# Designing a minibinder against an Ilumatobacter nuclear transport factor 2 family protein

The surface the binder covers on this nuclear transport factor 2 family protein from Ilumatobacter is formed mostly by helices and loops. It combines a nonpolar patch, a cluster of aspartates and a loop bearing histidine and glycine.

Target sequence: MSDPAIEVALAYLRALGGDDPDAVADLVSVDFRNEHHAELGSGCVGQDEYRRRLPGFFATFPNRRYEVTETAVGALVGPHADGSERVEVIVRYRFGADADDVRIDIPGVMWISVEHGAVVRRLDTWDSLTYLRQTGQDPTA

Starting minibinder, 91 residues: SSLSYQLTAIRLRMVELKEQVNFKGGSYDKEGIIDGYNLLLKVLKELRKKYKDPEDRKAIDEAIKLNISTKKKVKERMKEIEEAEEDEDDD

Predicted structure:
């Protein structure tokens, strides 16, 4: 039996790879924080703003697939811990999608924080140069 | 702790119920799914009576709102499927 927080994170990734943007937004909390450590990525604050942005993401990347390779679960420790019931889930993934006339396949890591059955924060880390190279936009060429 | 675990189980169950309807071409237990949402709402309302802390009640209220809106979306999806199946029947 897997940790329930892992199950929430996996449901969230399944929804991201599906065809219903509202299903993704329904899995995050009202005060959700969407964070990125990627130069070409952008974040937002709030479930409402995230819900508004999801159709654009779906349109930009048709035929999305998140292949999860590893998961880990834990809690914040040290000076930043606040004693919350939040569970931290780390997901290693490969993101596959169509991007114009090519198929991309980009490895990444998500740090997904779960509390009360909702995703309260997501930090998504992936390499923008890998994306640019796969789509023929390599600025170093 | 106990509330976060219970809300997690409840919200995951709502996802499972919704996913049963999204299976294209398969049959699903319409009454069982609707009864599932109704039962979860009763459980959430009982949790709201038990937990008095404002942050706990906020989390429970978010789950209640989600239960109600998701049940509505699921019922509309069921109607769409039933109408599509009627159009595909051969006489």
């Amino acid at each position: 039996m897997s940790d329930p927080a892992i199950e929430v994170a996996l449901a969230y990734l399944r929804a991201l790879g599906g065809d219903d943007p509202d299903a993704v937004a329904d899995l995050v909390s009202v005060d959700f924080r969407n964070e990125h450590h990627a130069e070409l990525g952008s974040g937002c604050v709030g479930q409402d703003e995230y819900r508004r942005r999801l159709p654009g993401f779906f349109a930009t990347f048709p035929n999305r697939r998140y292949e999860v390779t590893e998961t880990a679960v834990g809690a914040l420790v040290g000076p930043h811990a606040d004693g919350s019931e939040r569970v931290e889930v780390i997901v290693r993934y490969r993101f596959g999608a169509d991007a114009d006339d090519v198929r991309i396949d980009i490895p990444g890591v998500m740090w997904i924080s779960v509390e009360h059955g909702a995703v309260v924060r997501r930090l998504d880390t992936w390499d923008s140069l890998t994306y640019l190279r796969q789509t023929g936009q390599d600025p170093t060429a | 702790s106990s509330l976060s675990y219970q809300l997690t189980a409840i919200r995951l169950r709502m996802v499972e119920l919704k996913e049963q309807v999204n299976f294209k071409g398969g049959s699903y237990d319409k009454e069982g799914i609707i009864d599932g949402y109704n039962l979860l709402l009763k459980v959430l309302k009982e949790l709201r009576k038990k937990y008095k802390d404002p942050e706990d009640r906020k989390a429970i209220d978010e789950a209640i709102k989600l239960n109600i809106s998701t049940k509505k979306k699921v019922k509309e999806r069921m109607k769409e499927i039933e109408e599509a199946e009627e159009d595909e029947d051969d006489d």

All structures and outcomes here are computed predictions, with no experimental measurement behind them. Each mutant is made from and compared with the working design, the best so far.

## 1. Arg11Met

In helix 1, binder Arg11 hydrogen-bonds to the backbone of target Asp26 and rests against Gly117 and Ala118. How does methionine fare here?

Result: The mutant ranks far lower and is dropped. It cannot be placed reliably on the target. Methionine is long but uncharged, so arginine's positive, polar tip may matter beside this acidic surface.

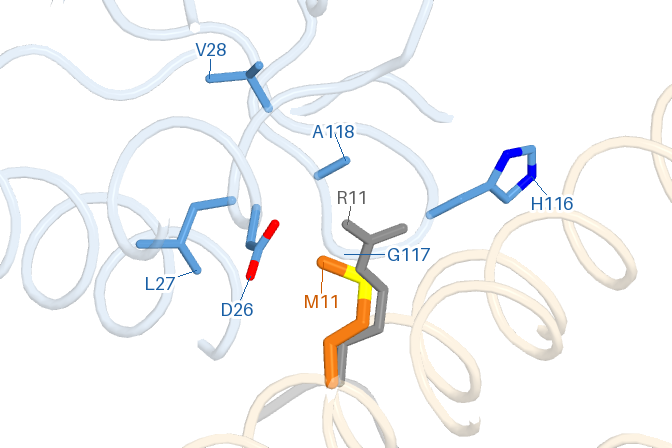
Arg11Met overlaid on the earlier pose, with the old side chain gray, the new one orange and target residues, including Asp26, Gly117 and Ala118, blue. Throughout, dashed lines are the polar contacts of just the one model drawn; a bond that most other predictions lack is treated as absent in the text.

## 2. Ser1Tyr + Leu7Ser + Glu62Trp

Binder Ser1, in a loop, has no lasting target contact, while Leu7 in helix 1 touches target His116 and Glu62 in helix 3 touches target Val30. What follows from replacing all three?

Result: The calculation strongly disfavors the combination, which is discarded, and finds no dependable binding arrangement. Lost leucine packing or added aromatic bulk could be responsible.

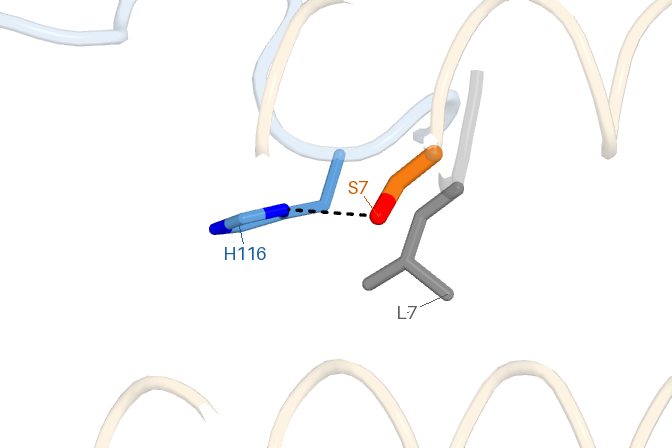
Leu7Ser beside target His116.

## 3. Ser1Tyr + Thr8Gln + Glu62Trp

Binder Thr8 in helix 1 touches target Pro4 and Gly117, hydrogen-bonding to the glycine's backbone. What if it becomes glutamine, alongside the same Ser1 and Glu62 edits?

Result: This mutant also ranks far worse and is dropped, its placement uncertain. Glutamine may be too long for threonine's backbone bond, but the two shared edits could explain both outcomes.

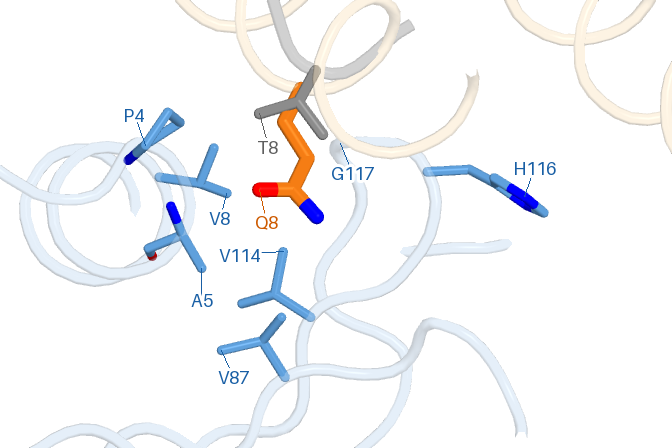
Thr8Gln near target Pro4, Val8 and Gly117.

## 4. Ala9Lys

Binder Ala9 in helix 1 makes no consistent contact with the target. What does lysine do?

Result: The edit is expected to enhance affinity and joins the working design. Lys9 lies against target Pro4, suggesting that its longer chain extends the packing surface. The gain comes even though binder Glu16 now sits near the similarly charged target Glu7.

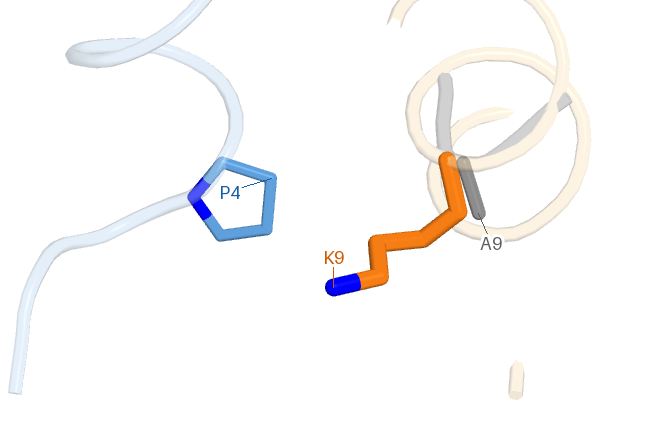
Ala9Lys beside target Pro4.

## 5. Thr8Ala

Binder Thr8 contacts target Pro4 and bonds to the Gly117 backbone. What happens when it alone becomes alanine?

Result: Far inferior by the score, the mutant is set aside. No trustworthy bound position emerges. Alanine has no hydroxyl, so the lost hydrogen bond is a likely cause, perhaps together with reduced packing.

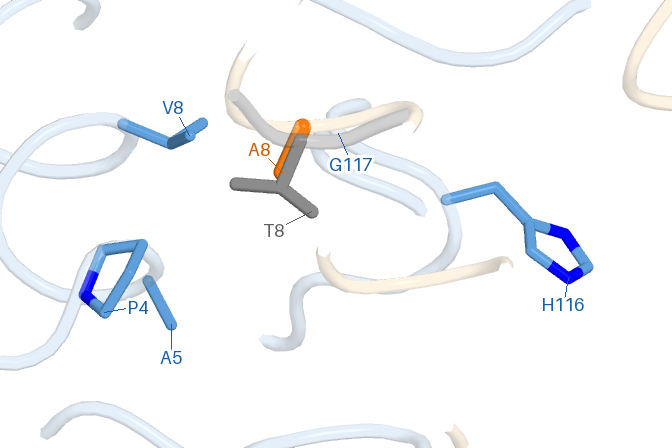
Thr8Ala overlaid on the earlier pose, near target Pro4 and Gly117.

## 6. Ser4Arg

Binder Ser4 in helix 1 touches target Glu85 and His116 and hydrogen-bonds to the histidine's backbone. How does arginine compare?

Result: It ranks lower, so serine stays. Arg4 touches both target residues but lacks the hydrogen bond and forms no salt bridge with Glu85. A short hydroxyl side chain probably fits this loop better.

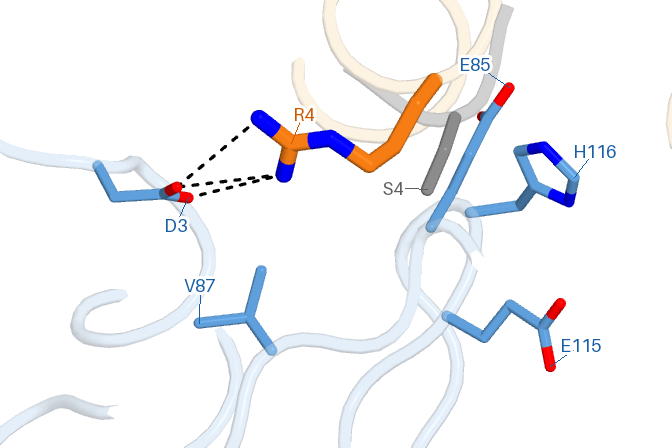
Ser4Arg near target Glu85 and His116.

## 7. Val15Met

Binder Val15 in helix 1 only grazes target Leu27. What is the effect of a longer nonpolar side chain?

Result: The ranking is about the same, and valine is retained. Met15 packs against target Ala11 and Leu27, and binder Arg11 gains a bond to the target Gly117 backbone. Binder Glu16 no longer sits near target Glu7, but binder Glu19 loses its salt bridge to target Arg14. These changes may cancel out.

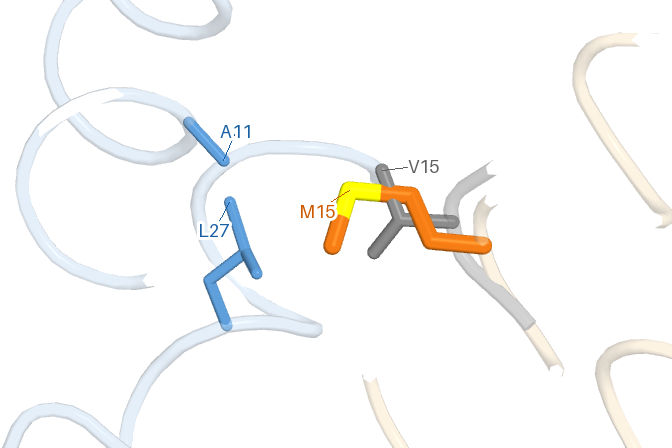
Val15Met beside target Ala11 and Leu27.

## 8. Ser4Met

What if methionine replaces binder Ser4, which lies against target Glu85 and bonds to the His116 backbone?

Result: The edit is expected to reduce affinity sharply and is not kept. Met4 touches target Glu85, Arg86 and His116, and binder Ser1 gains a hydrogen bond to Glu85. As with arginine, the His116 bond disappears, suggesting that extra packing cannot replace a small polar group here.

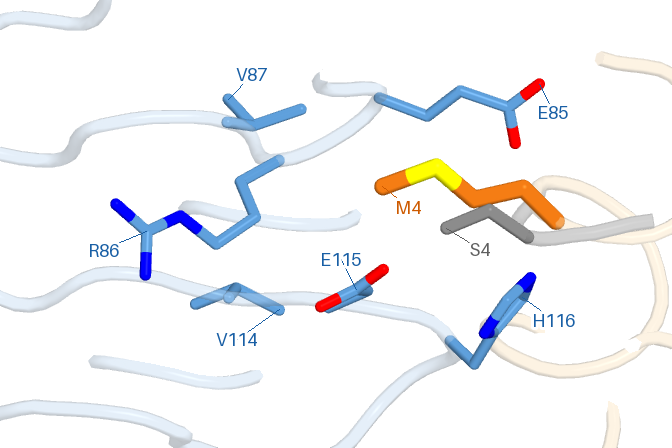
Ser4Met near target Glu85, Arg86 and His116.

## 9. Glu19Trp

Binder Glu19 in helix 1 forms a salt bridge with target Arg14. How does tryptophan perform?

Result: The mutant ranks far worse, so glutamate remains. Its position on the target is unresolved. Val15Met lost the same salt bridge without a net penalty, so the bulky ring may contribute beyond the loss of charge.

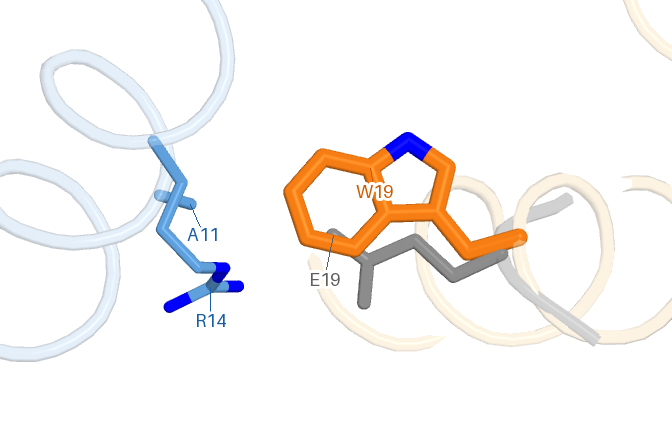
Glu19Trp overlaid on the earlier pose, near target Ala11 and Arg14.

## 10. Thr70Asn

Binder Thr70 in helix 3 lightly brushes target Asp26. What does asparagine change?

Result: The two designs are roughly level by the score, and the edit is not adopted. Asn70 remains in marginal contact with Asp26, while binder Arg11 gains a bond to the target Gly117 backbone. Position 70 appears peripheral.

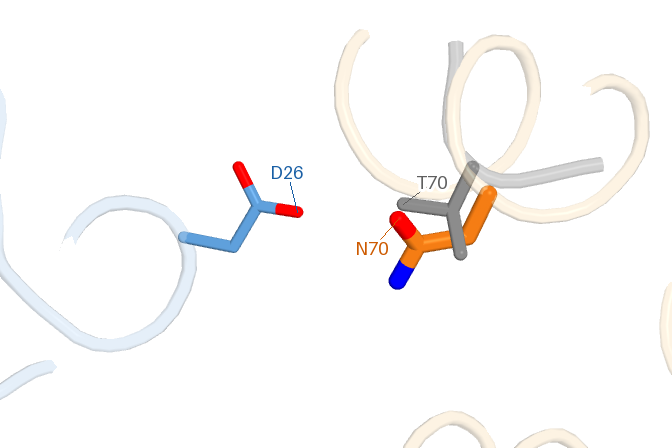
Thr70Asn beside target Asp26.

## 11. Lys18Arg

Binder Lys18 in helix 1 makes a salt bridge with target Asp20. What comes of exchanging one positive side chain for another?

Result: The mutant ranks higher and becomes the working design. Arg18 pairs with target Asp20, Asp22 and Asp26 and touches Ala23. Its broad guanidinium group probably serves clustered carboxylates better than lysine's amine. Meanwhile, binder Arg11 loses its bond to the Asp26 backbone, and binder Glu16 is no longer close to target Glu7.

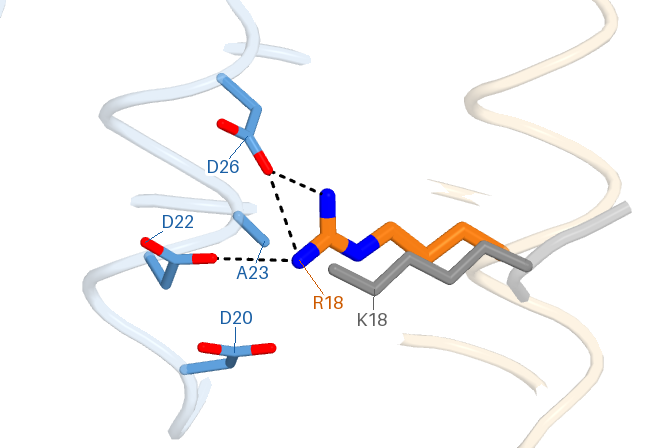
Lys18Arg with target Asp20, Asp22, Ala23 and Asp26.

## 12. Leu7Ile + Arg11Glu + Glu19Asp

Binder Leu7 touches target His116, binder Arg11 meets target Gly117 and Ala118, and binder Glu19 pairs with target Arg14. How does editing all three turn out?

Result: The combination is strongly disfavored by the calculation and is dropped. No reliable complex is predicted. Reversing the charge at position 11 near target Asp26 is a plausible cause, consistent with Arg11Met, but isoleucine's branching and aspartate's shorter reach may also matter.

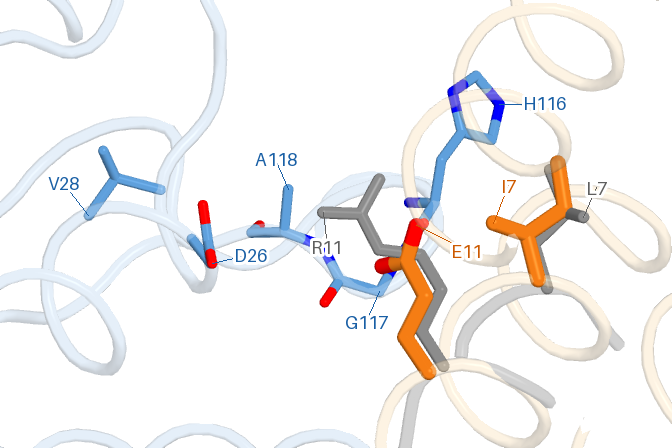
Leu7Ile + Arg11Glu overlaid on the earlier pose, near target Asp26, His116, Gly117 and Ala118.

## 13. Gly32Lys + Leu66Asn + Lys73Arg

Binder Gly32 in helix 2 has no regular target contact. In helix 3, binder Leu66 touches target Asp26, and binder Lys73 forms salt bridges with target Asp22 and Asp26 near the positive Arg51. What do these edits do together?

Result: The mutant is superior by the score, and all three edits are carried forward. Lys32 makes no lasting contact, while Asn66 hydrogen-bonds to the Asp26 backbone. Arg73 keeps only the Asp26 salt bridge and lies against Asp22 and Arg51.

Elsewhere, binder Ser4 shifts its bond from the backbone of target His116 to the side chain, binder Arg11 reaches target Leu27, and binder Arg18 trades its Asp22 salt bridge for a backbone bond. Asparagine may suit this polar patch better than leucine, but no single edit can be credited.

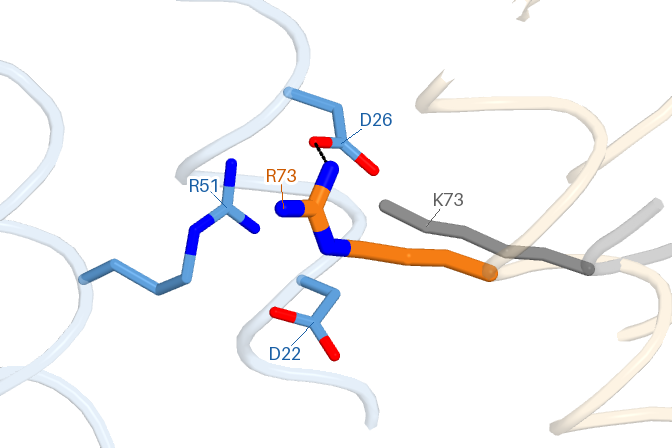
Lys73Arg with target Asp22, Asp26 and Arg51.

## 14. Arg73Thr

Binder Arg73 pairs with target Asp26 and touches Asp22 and Arg51. How does a short, neutral side chain compare?

Result: It ranks about equally, and arginine stays. Thr73 touches Asp22 and hydrogen-bonds to Asp26. Among other shifts, binder Arg11 bonds to the target Leu27 backbone and binder Glu76 approaches the similarly charged Asp22. Relief from repulsion by Arg51 may offset the lost salt bridge.

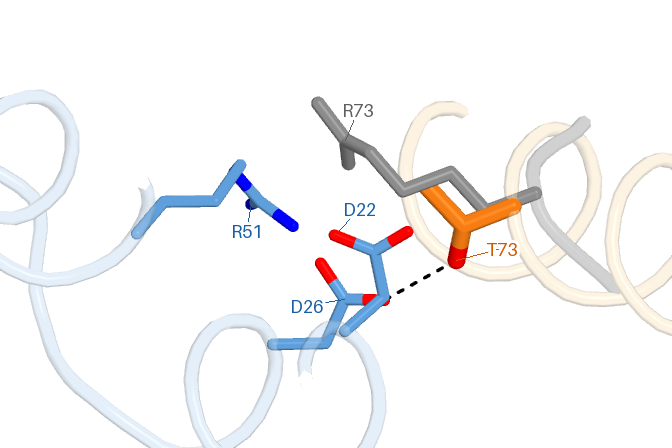
Arg73Thr with target Asp22, Asp26 and Arg51.

## 15. Thr8Ser

Binder Thr8 rests on target Pro4 and Gly117 and bonds to the latter's backbone. What happens with serine?

Result: Predicted affinity is essentially unchanged, and threonine is retained. Ser8 preserves the Pro4 contact and the Gly117 bond, while binder Ser4 and Arg11 gain bonds to the backbones of target His116 and Gly117, respectively. Compared with Thr8Ala, this suggests that the hydroxyl matters more than the methyl group.

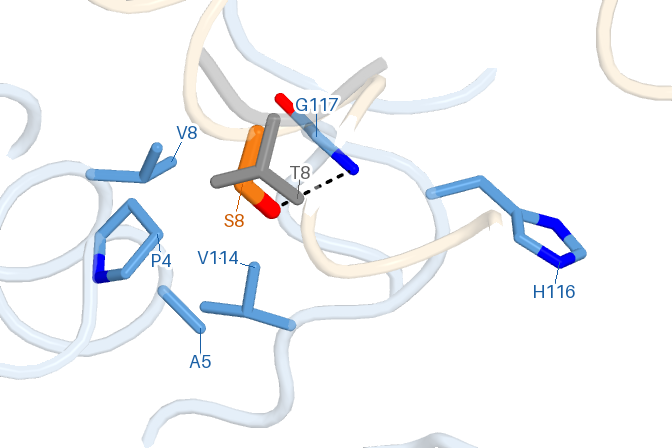
Thr8Ser near target Pro4 and Gly117.

## 16. Leu7Met

Binder Leu7 lies against target His116. How does methionine fare in its place?

Result: The calculation favors neither, so leucine stays. Met7 also packs against His116, suggesting that either nonpolar chain can cover the ring. Hydrogen bonds nearby rearrange: binder Ser1 loses its bond to target Glu85, while binder Ser4 makes backbone-mediated bonds with Glu85 and His116.

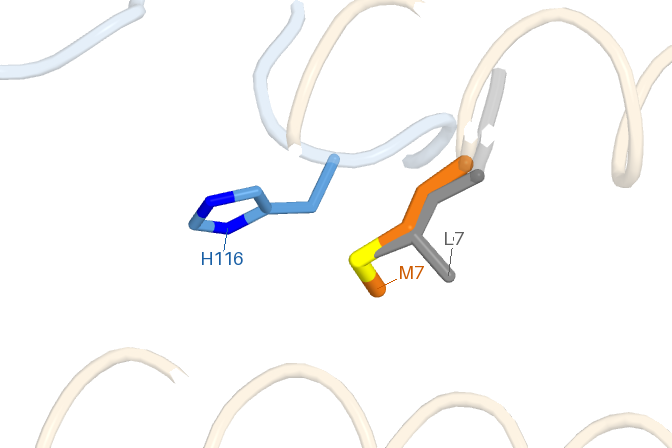
Leu7Met beside target His116.

## The final design

The best design is mutant 13, carrying Ala9Lys + Lys18Arg + Gly32Lys + Leu66Asn + Lys73Arg. It ranks far higher than the start, and its interface is predicted with confidence.

Final sequence: SSLSYQLTKIRLRMVELREQVNFKGGSYDKEKIIDGYNLLLKVLKELRKKYKDPEDRKAIDEAIKNNISTKKRVKERMKEIEEAEEDEDDD

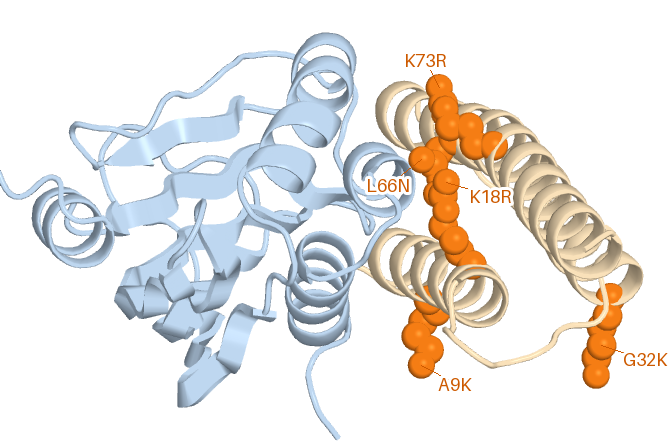
The final complex, with the target pale blue, the binder pale orange and side chains that differ from the start as orange spheres.

## What this target wants from a binder

The predictions favor an interface carried by binder helix 1. Positions 4 and 8 prefer small hydroxyl side chains that bond to target His116 and Gly117. Position 7 accepts leucine or methionine, and lysine is favored at 9, against target Pro4. Binder Tyr5 and Leu12 also cover that proline, though neither was varied.

Farther along, the predictions favor arginine at 11, arginine at 18 facing the target's aspartates, and glutamate at 19 opposite target Arg14. Helix 3 adds polar contacts to target Asp26 through asparagine at 66, tested only in combination, and arginine or threonine at 73.

The calculations argue against long side chains at 4, removing the hydroxyl at 8, losing the positive charge at 11 and placing tryptophan at 19. Added nonpolar contact alone, as with methionine at 4 or 15, does not ensure better predicted affinity.